Nanobody edits against bacterial flavodoxin

Flavodoxin target sequence: MKTLVAYFSATGTTKRIAEMVAKASKSELFEIKPETPYTPEDLNWQDDKSRSSVEMKDQPDFRPPMAETTPDISEYDRIYVGFPIWWYKAPTIVNTFFEGAEWKGKQVALFATSGSSGIDDAWESLKASAPGAVLVAAKRFSSTAFQDEVDTWVKTM

Starting nanobody sequence: QVQLQESGGGLVQAGGSLRLSCAASGSISSNYPMGWYRQAPGKEREFVAAIANPSFTFYADSVKGRFTISRDNAKNTVYLQMNSLKPEDTAVYYCAVENPIDPEYNYWGQGTQVTVSS

In silico complex, binder last:
Amino acid sequence: MKTLVAYFSATGTTKRIAEMVAKASKSELFEIKPETPYTPEDLNWQDDKSRSSVEMKDQPDFRPPMAETTPDISEYDRIYVGFPIWWYKAPTIVNTFFEGAEWKGKQVALFATSGSSGIDDAWESLKASAPGAVLVAAKRFSSTAFQDEVDTWVKTM
Amino acid sequence: QVQLQESGGGLVQAGGSLRLSCAASGSISSNYPMGWYRQAPGKEREFVAAIANPSFTFYADSVKGRFTISRDNAKNTVYLQMNSLKPEDTAVYYCAVENPIDPEYNYWGQGTQVTVSS
Repeated sequence: MKTLVAYFSATGTTKRIAEMVAKASKSELFEIKPETPYTPEDLNWQDDKSRSSVEMKDQPDFRPPMAETTPDISEYDRIYVGFPIWWYKAPTIVNTFFEGAEWKGKQVALFATSGSSGIDDAWESLKASAPGAVLVAAKRFSSTAFQDEVDTWVKTM
Repeated sequence: QVQLQESGGGLVQAGGSLRLSCAASGSISSNYPMGWYRQAPGKEREFVAAIANPSFTFYADSVKGRFTISRDNAKNTVYLQMNSLKPEDTAVYYCAVENPIDPEYNYWGQGTQVTVSS
């Protein structure tokens, strides 16, 4: 089985967890990079006009452009996809990532970084962007998760 | 310091309704989202609904059209009107105040049990 870990990280927390998932699963890594990086002002959720607020609350169908398009996933059997939880869902750049590839018959395993929320509704916001994908796992990790917790999760698959 | 107190849980037959309330002691900016989560035995806690202001509400797909979240900023209280309840809605319901893009939650309530019998 050949596997890929793809992740979006605005502040580095998800990157740390994604590196642990890649180590545990012996996966290659792909960073879902926005074409324009998010600034602290863009992440100010108390400002209704901030980029993240507009993207998640006002324009959920907008697809933020990626700096590098989704790689060809034809050689991978399972793709791990990681992101922070924003406004109770996946950030819409993750939809951009999914829409850049063909997912029929691919296994998807989601992981999210969140202090307390589950990940179930994130797949609901993503699945239309990945027609034919098979969700095989979804896991929330605390921002302070250790490699052992990640190893245990990967082994269940 | 903010303390959250849920009320309104109980036993109800399928198809019935309940209204949950969550009163916050202390001062909470109206810009902080308040929300409801639920946890059934053997499952992870899952998102139910959230509100920051009347024009921004968000619902889990499983409850859309059945549950309505509302907020009274003068009373610092959030409500969850739950209609058309199903046995799968059985859970402990938790109120929360949270940062919606940094996944740390500042405050949680103690939870209130909702049990929906067939």

All structures and binding effects described here are computed, not measured.

1. Problem: What does N31K, in CDR1, do to the starting nanobody? Solution: Predicted binding is stronger. N31 only grazes target W45 and Q46, whereas the longer, positive lysine hydrogen-bonds to the Q46 backbone and forms a salt bridge with target D48. This mutant becomes the template, the best design so far, on which further edits are made.

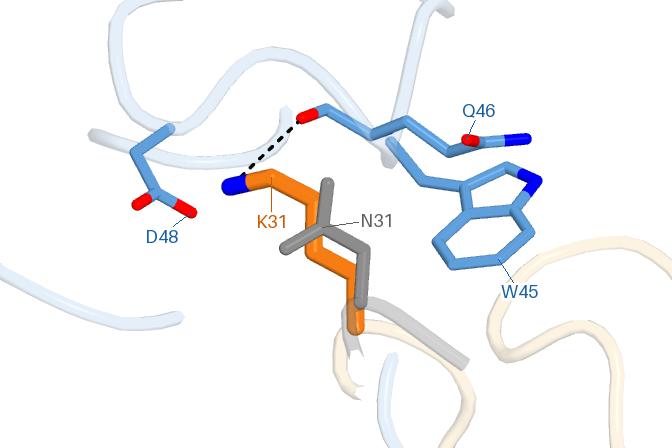
N31K beside target W45, Q46 and D48, with the old side chain gray, the new one orange and the target blue. The close-ups each come from a single predicted structure, whose polar contacts are dashed; the discussion ignores those that don't recur across predictions.

2. Problem: How does K31H/Y32L, in CDR1, compare with the template? Solution: It underperforms badly in silico. Histidine keeps the bond to the target Q46 backbone but loses the D48 salt bridge, while leucine still meets target W45. Losing the charge, the aromatic ring at 32, or both may be responsible.

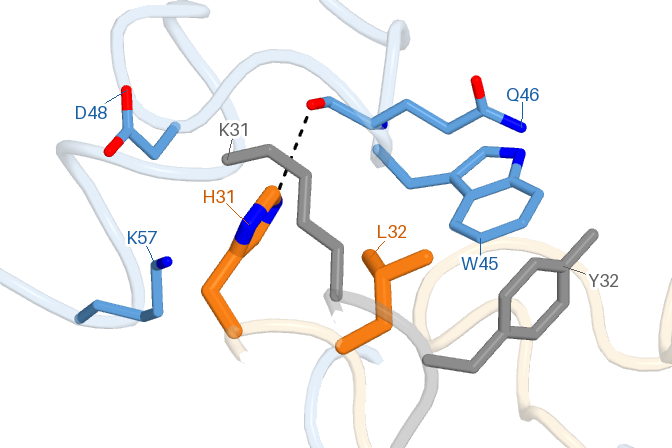
K31H/Y32L near target W45, Q46 and D48.

3. Problem: What follows from K31W/E104D, in CDR1 and CDR3? Solution: Predicted binding is much weaker. In the template, K31 pairs with target D48 and E104 hydrogen-bonds to target S143. Tryptophan lacks the charge and aspartate has less reach, but the mutant cannot be placed reliably, so these explanations are tentative.

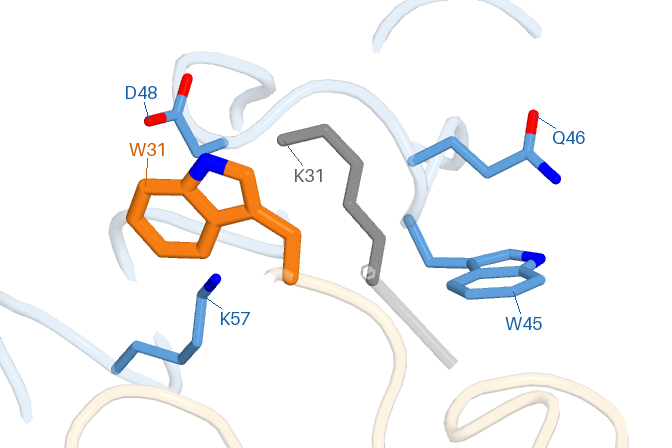
K31W near target W45, Q46 and D48.

4. Problem: How does S29F/Y32F/I101D, in the same two loops, fare? Solution: It is far less likely to bind, by the model. No dependable pose emerges. Beforehand, S29 has no stable contact, Y32 touches target W45, and I101 nestles against target L43, W45 and W86. Putting a charge in that hydrophobic patch is a plausible cause.

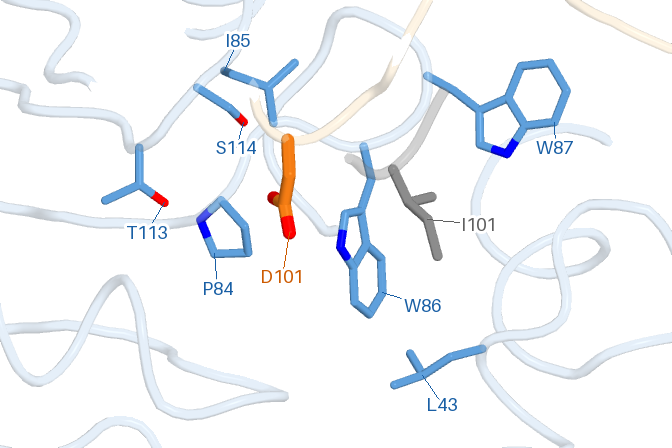
I101D overlaid on the template's pose, near target L43, W86 and W87.

5. Problem: What is the effect of F58Y/E104R, in CDR2 and CDR3? Solution: The pair is predicted to be harmful. Tyrosine keeps target Y88 but loses W87 and K89, and arginine gives up glutamate's hydrogen bonds to target S143. Binder K31 also loses its salt bridge. Either edit could be at fault.

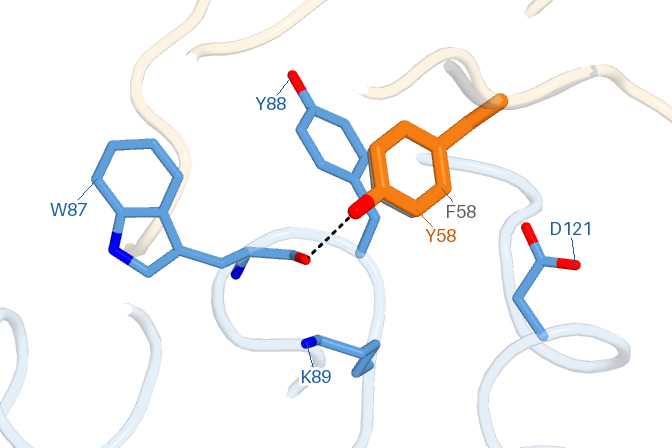
F58Y near target W87, Y88 and K89, with the template overlaid on the mutant's pose.

6. Problem: Does A52V/Y105K, in CDR2 and CDR3, change predicted binding? Solution: It strengthens it, and both edits join the template. Valine rests against target W87, which alanine scarcely reaches. Position 105 has no lasting contact before or after, so added hydrophobic packing is the likelier explanation, though neither edit is tested alone.

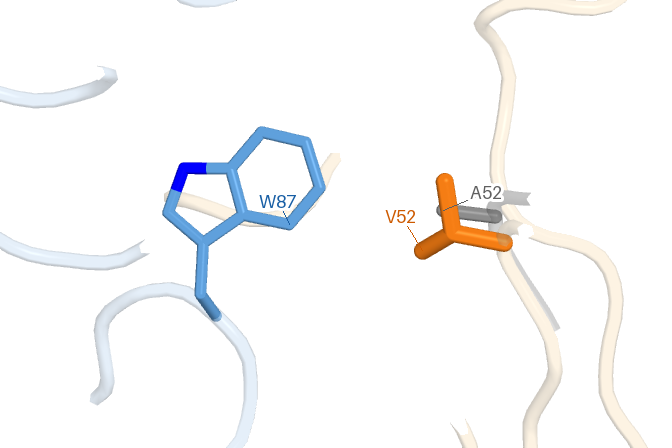
A52V beside target W87.

7. Problem: What happens with F56Y in CDR2 plus I101L/E104V in CDR3? Solution: Predicted binding is far weaker. Y56 loses contact with target W87, and valine cannot reproduce glutamate's hydrogen bonds to target S142 and S143. L101 keeps isoleucine's partners, although its different branching could also matter.

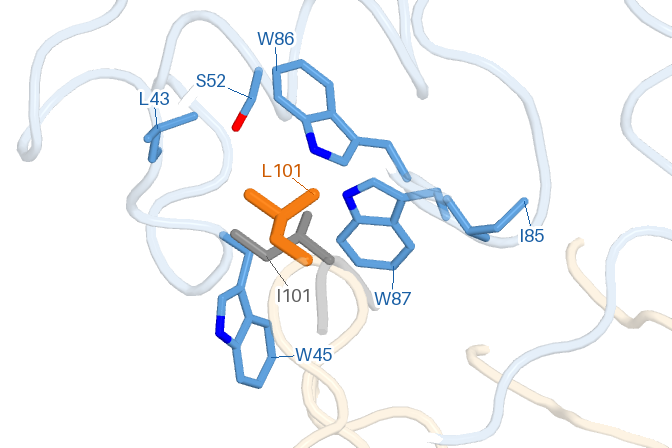
I101L among target L43, W45 and W86.

8. Problem: How does F58I/E98D/P100V, spanning CDR2 and CDR3, perform? Solution: It outperforms the template in silico and replaces it. I58 and D98 both preserve contact with target Y88, including the hydrogen bond from position 98. V100 retains the backbone bond to target W87 and adds packing against Y88. Elsewhere, binder E44 gains a salt bridge to target R140, while binder K31 loses its bridge and F56 loses packing. No single edit can be credited.

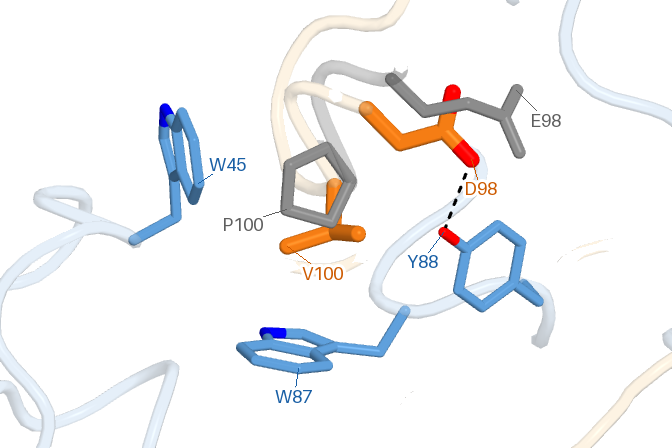
P100V and E98D with target W45, W87 and Y88.

9. Problem: What comes of P33F/P103W/E104Q, in CDR1 and CDR3? Solution: The combination is predicted to be very harmful. In the template, P33 lies against target W87 and Y88, P103 against target S114 and S117, and E104 bonds to target S143. Large rings may not fit where the prolines sit, but there is no trustworthy pose to confirm this.

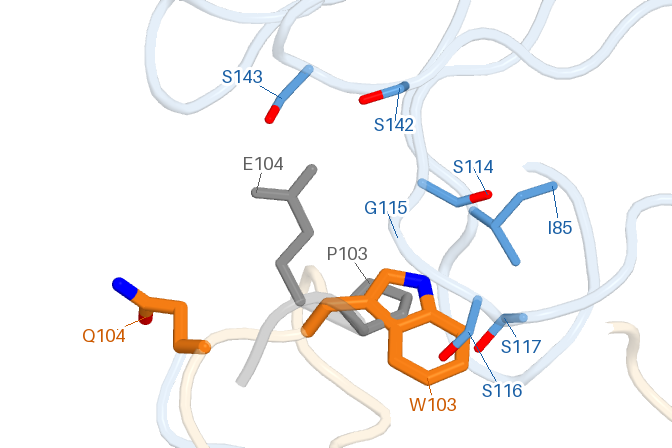
P103W/E104Q overlaid on the template's pose, near target S114, S117 and S143.

10. Problem: What does I58N/P103S, in CDR2 and CDR3, do? Solution: The mutant is more likely to bind, by the model, and becomes the template. N58 stays against target Y88 and adds a hydrogen bond to D121. S103 bonds to the backbone of target G115, S116 and S117, and to the S117 side chain. Unlike proline, serine can donate hydrogen bonds, which probably suits this polar loop.

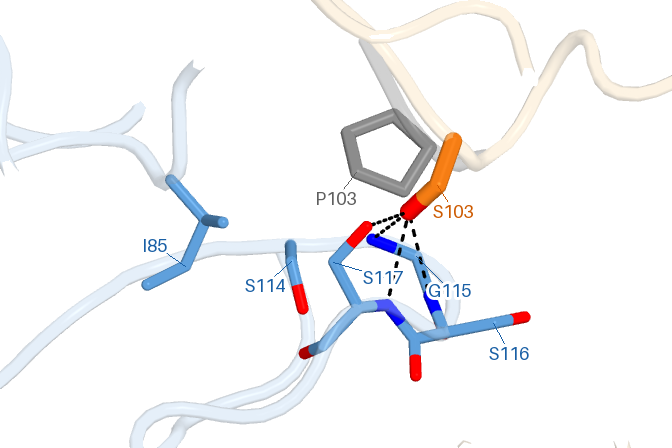
P103S beside the target loop from S114 to S117.

11. Problem: How does Y59M/V100I, in CDR2 and CDR3, compare? Solution: Predicted binding is much weaker. Position 59 remains marginal to the interface. I100 keeps valine's contacts and adds target W45, but binder P33 and V52 both lose target W87. The extra bulk may disturb neighboring packing.

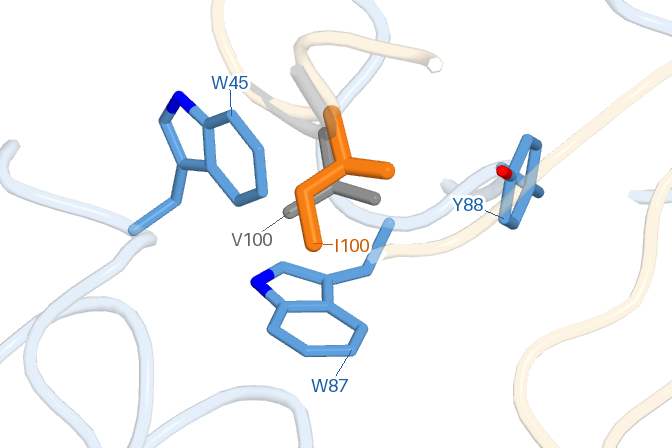
V100I with target W45, W87 and Y88.

12. Problem: What results from F56I/I101F, in CDR2 and CDR3? Solution: It underperforms by a wide margin in silico. I56 gives up target W87 and Y88, while F101 spreads beyond target L43 and W86 to N44, W45, S52 and W87. The broader contact may reflect crowding, or may simply fail to offset the missing ring at 56.

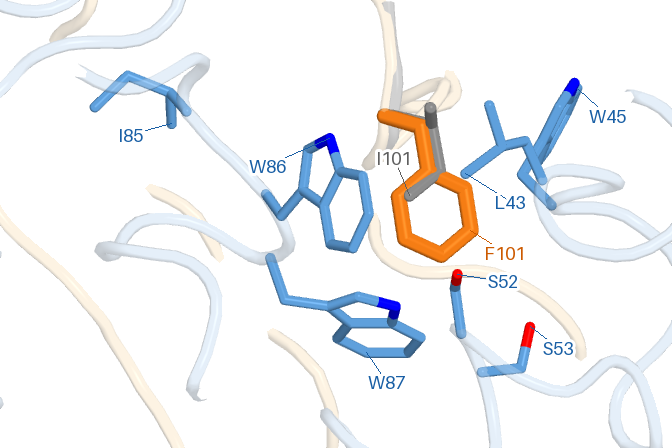
I101F among target L43, W45, S52, W86 and W87.

13. Problem: What does the CDR2 edit N58Y do alone? Solution: It is predicted to be harmless but no real gain, so the template stays. Tyrosine lies against target Y88 and D121, replacing the hydrogen bond to D121 with packing. Binder F56 loses target W87 and Y88, apparently at little net cost.

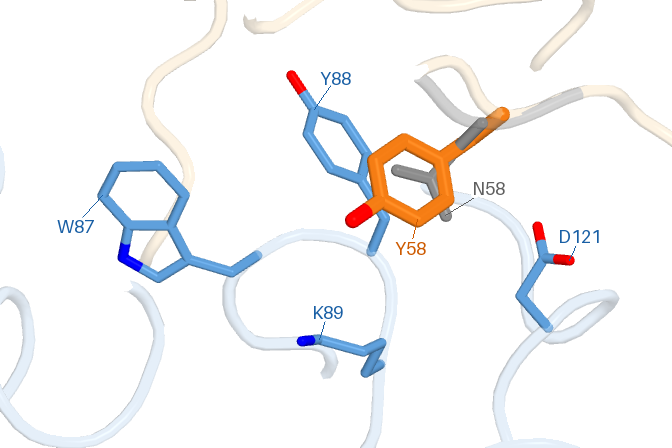
N58Y near target W87, Y88 and D121.

14. Problem: How does N99I/E104Q, within CDR3, fare? Solution: It is much less likely to bind, by the model. In the template, N99 touches target W45, and E104 meets target G115 and bonds to S143. The mutant's placement is uncertain, so contacts cannot show whether branching at 99 or lost charge at 104 matters more.

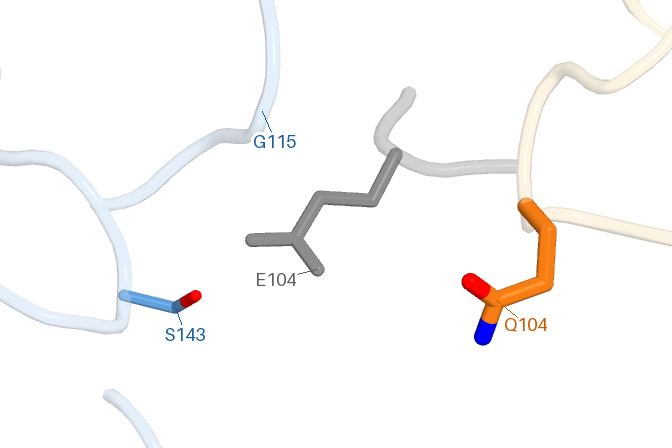
E104Q overlaid on the template's pose, near target G115 and S143.

15. Problem: What is the effect of N58P in CDR2? Solution: Predicted binding is about unchanged, and the template keeps N58. Proline still touches target Y88 without bonding to D121, and binder V52 now reaches Y88 too. The hydrogen bond again appears dispensable.

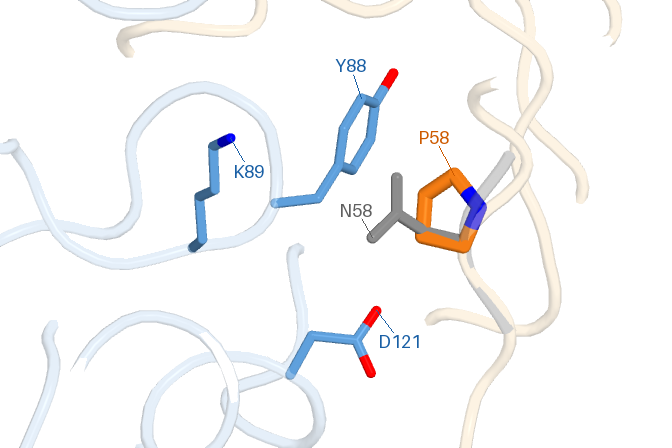
N58P near target Y88, K89 and D121.

16. Problem: What happens with P33M/A50F/I101L, one edit in each CDR? Solution: The set is predicted to be severely harmful. Template residues P33 and A50 sit against target W87 and Y88 respectively, and I101 against target L43 and W86. Enlarging the two small residues may cause crowding, though no reliable pose supports that reading.

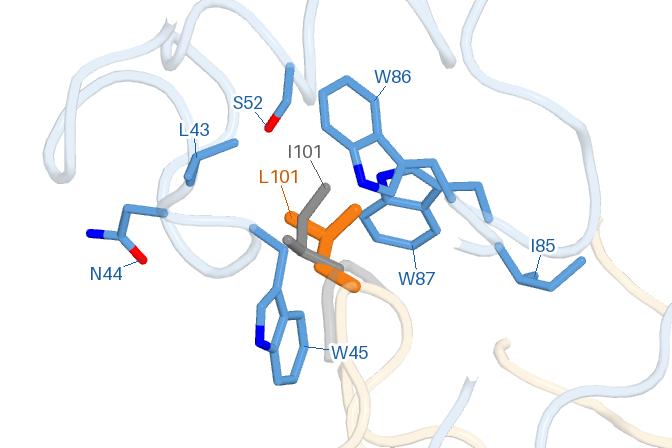
I101L near target L43, W45 and W86.

17. Problem: How does N58L in CDR2 compare? Solution: Predicted binding is weaker. Leucine keeps target Y88 but loses the D121 bond, and binder F56 slips off target W87 and Y88. N58Y shares those losses without penalty, so the contacts do not explain the drop.

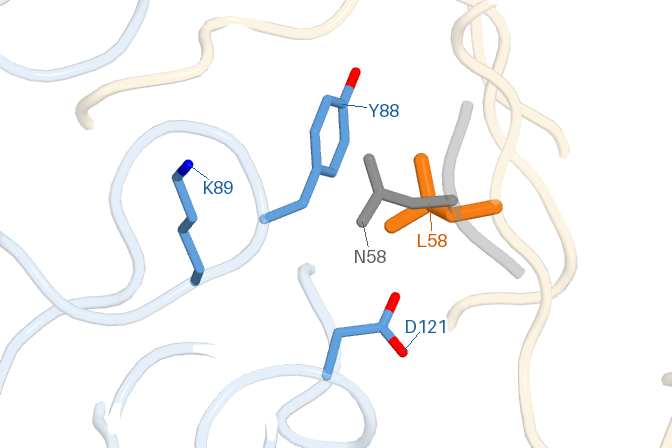
N58L near target Y88, K89 and D121.

18. Problem: What follows from N58W/N99I/S103T, in CDR2 and CDR3? Solution: It greatly underperforms in silico. The replaced residues contact target Y88 and D121, W45, and the G115 to S117 loop, respectively. Added bulk could disrupt any of these sites, but the mutant has no well-defined pose. N99I also appears in mutant 14, making it suspect without isolating it.

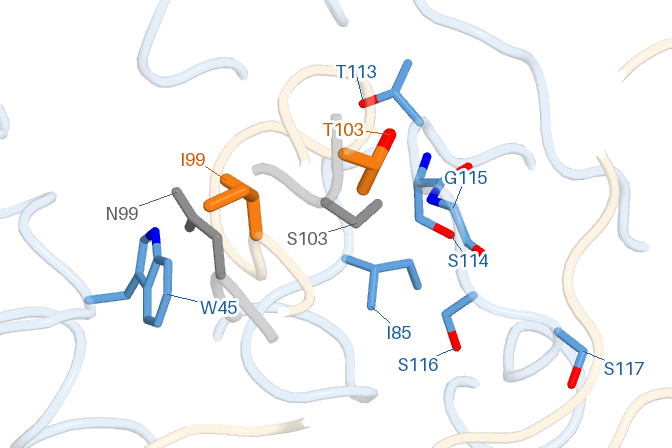
S103T and N99I near target W45, G115, S116 and S117.

The best design overall is mutant 10, carrying N31K/A52V/F58N/E98D/P100V/P103S/Y105K. Its predicted binding is far stronger than the starting nanobody's, and its interface is modelled with confidence.

Final sequence: QVQLQESGGGLVQAGGSLRLSCAASGSISSKYPMGWYRQAPGKEREFVAAIVNPSFTNYADSVKGRFTISRDNAKNTVYLQMNSLKPEDTAVYYCAVDNVIDSEKNYWGQGTQVTVSS

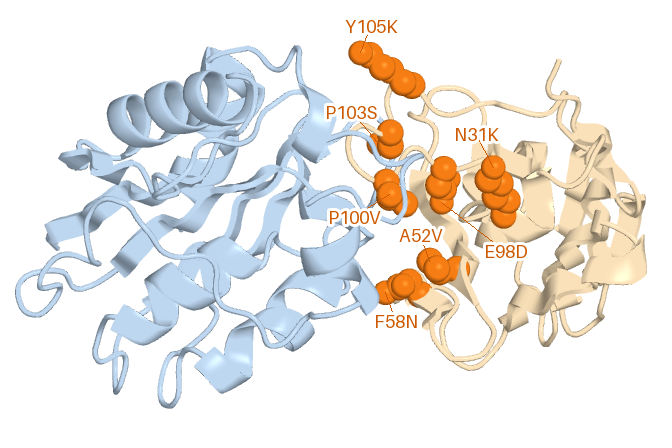
The final complex, with the target pale blue, the binder pale orange and side chains that differ from the start as orange spheres.

Against this target, the predictions favor closely fitted packing around its aromatic residues W45, W86, W87 and Y88. The binder supplies compact side chains at P33, A50, V52 and V100, a hydrophobic I101, and rings at Y32, F47 and F56. Binder N99 rests on target W45, and an acid at 98 hydrogen-bonds to target Y88.

Around that core, they favor polar partners: serine at binder 103 for the target's G115 to S117 loop, and glutamate at 104 for target S143. Lysine at 31 is predicted to help, although its salt bridge does not persist, while framework E44 and K64 pair with target R140 and D121. Binder position 58 accepts asparagine, tyrosine or proline better than leucine.

The predictions disfavor mutants that enlarge binder positions 33, 50, 100 or 103, replace N99, I101 or E104, or remove the ring at 32 or 56. These cautions come from combined edits, so each is less certain on its own.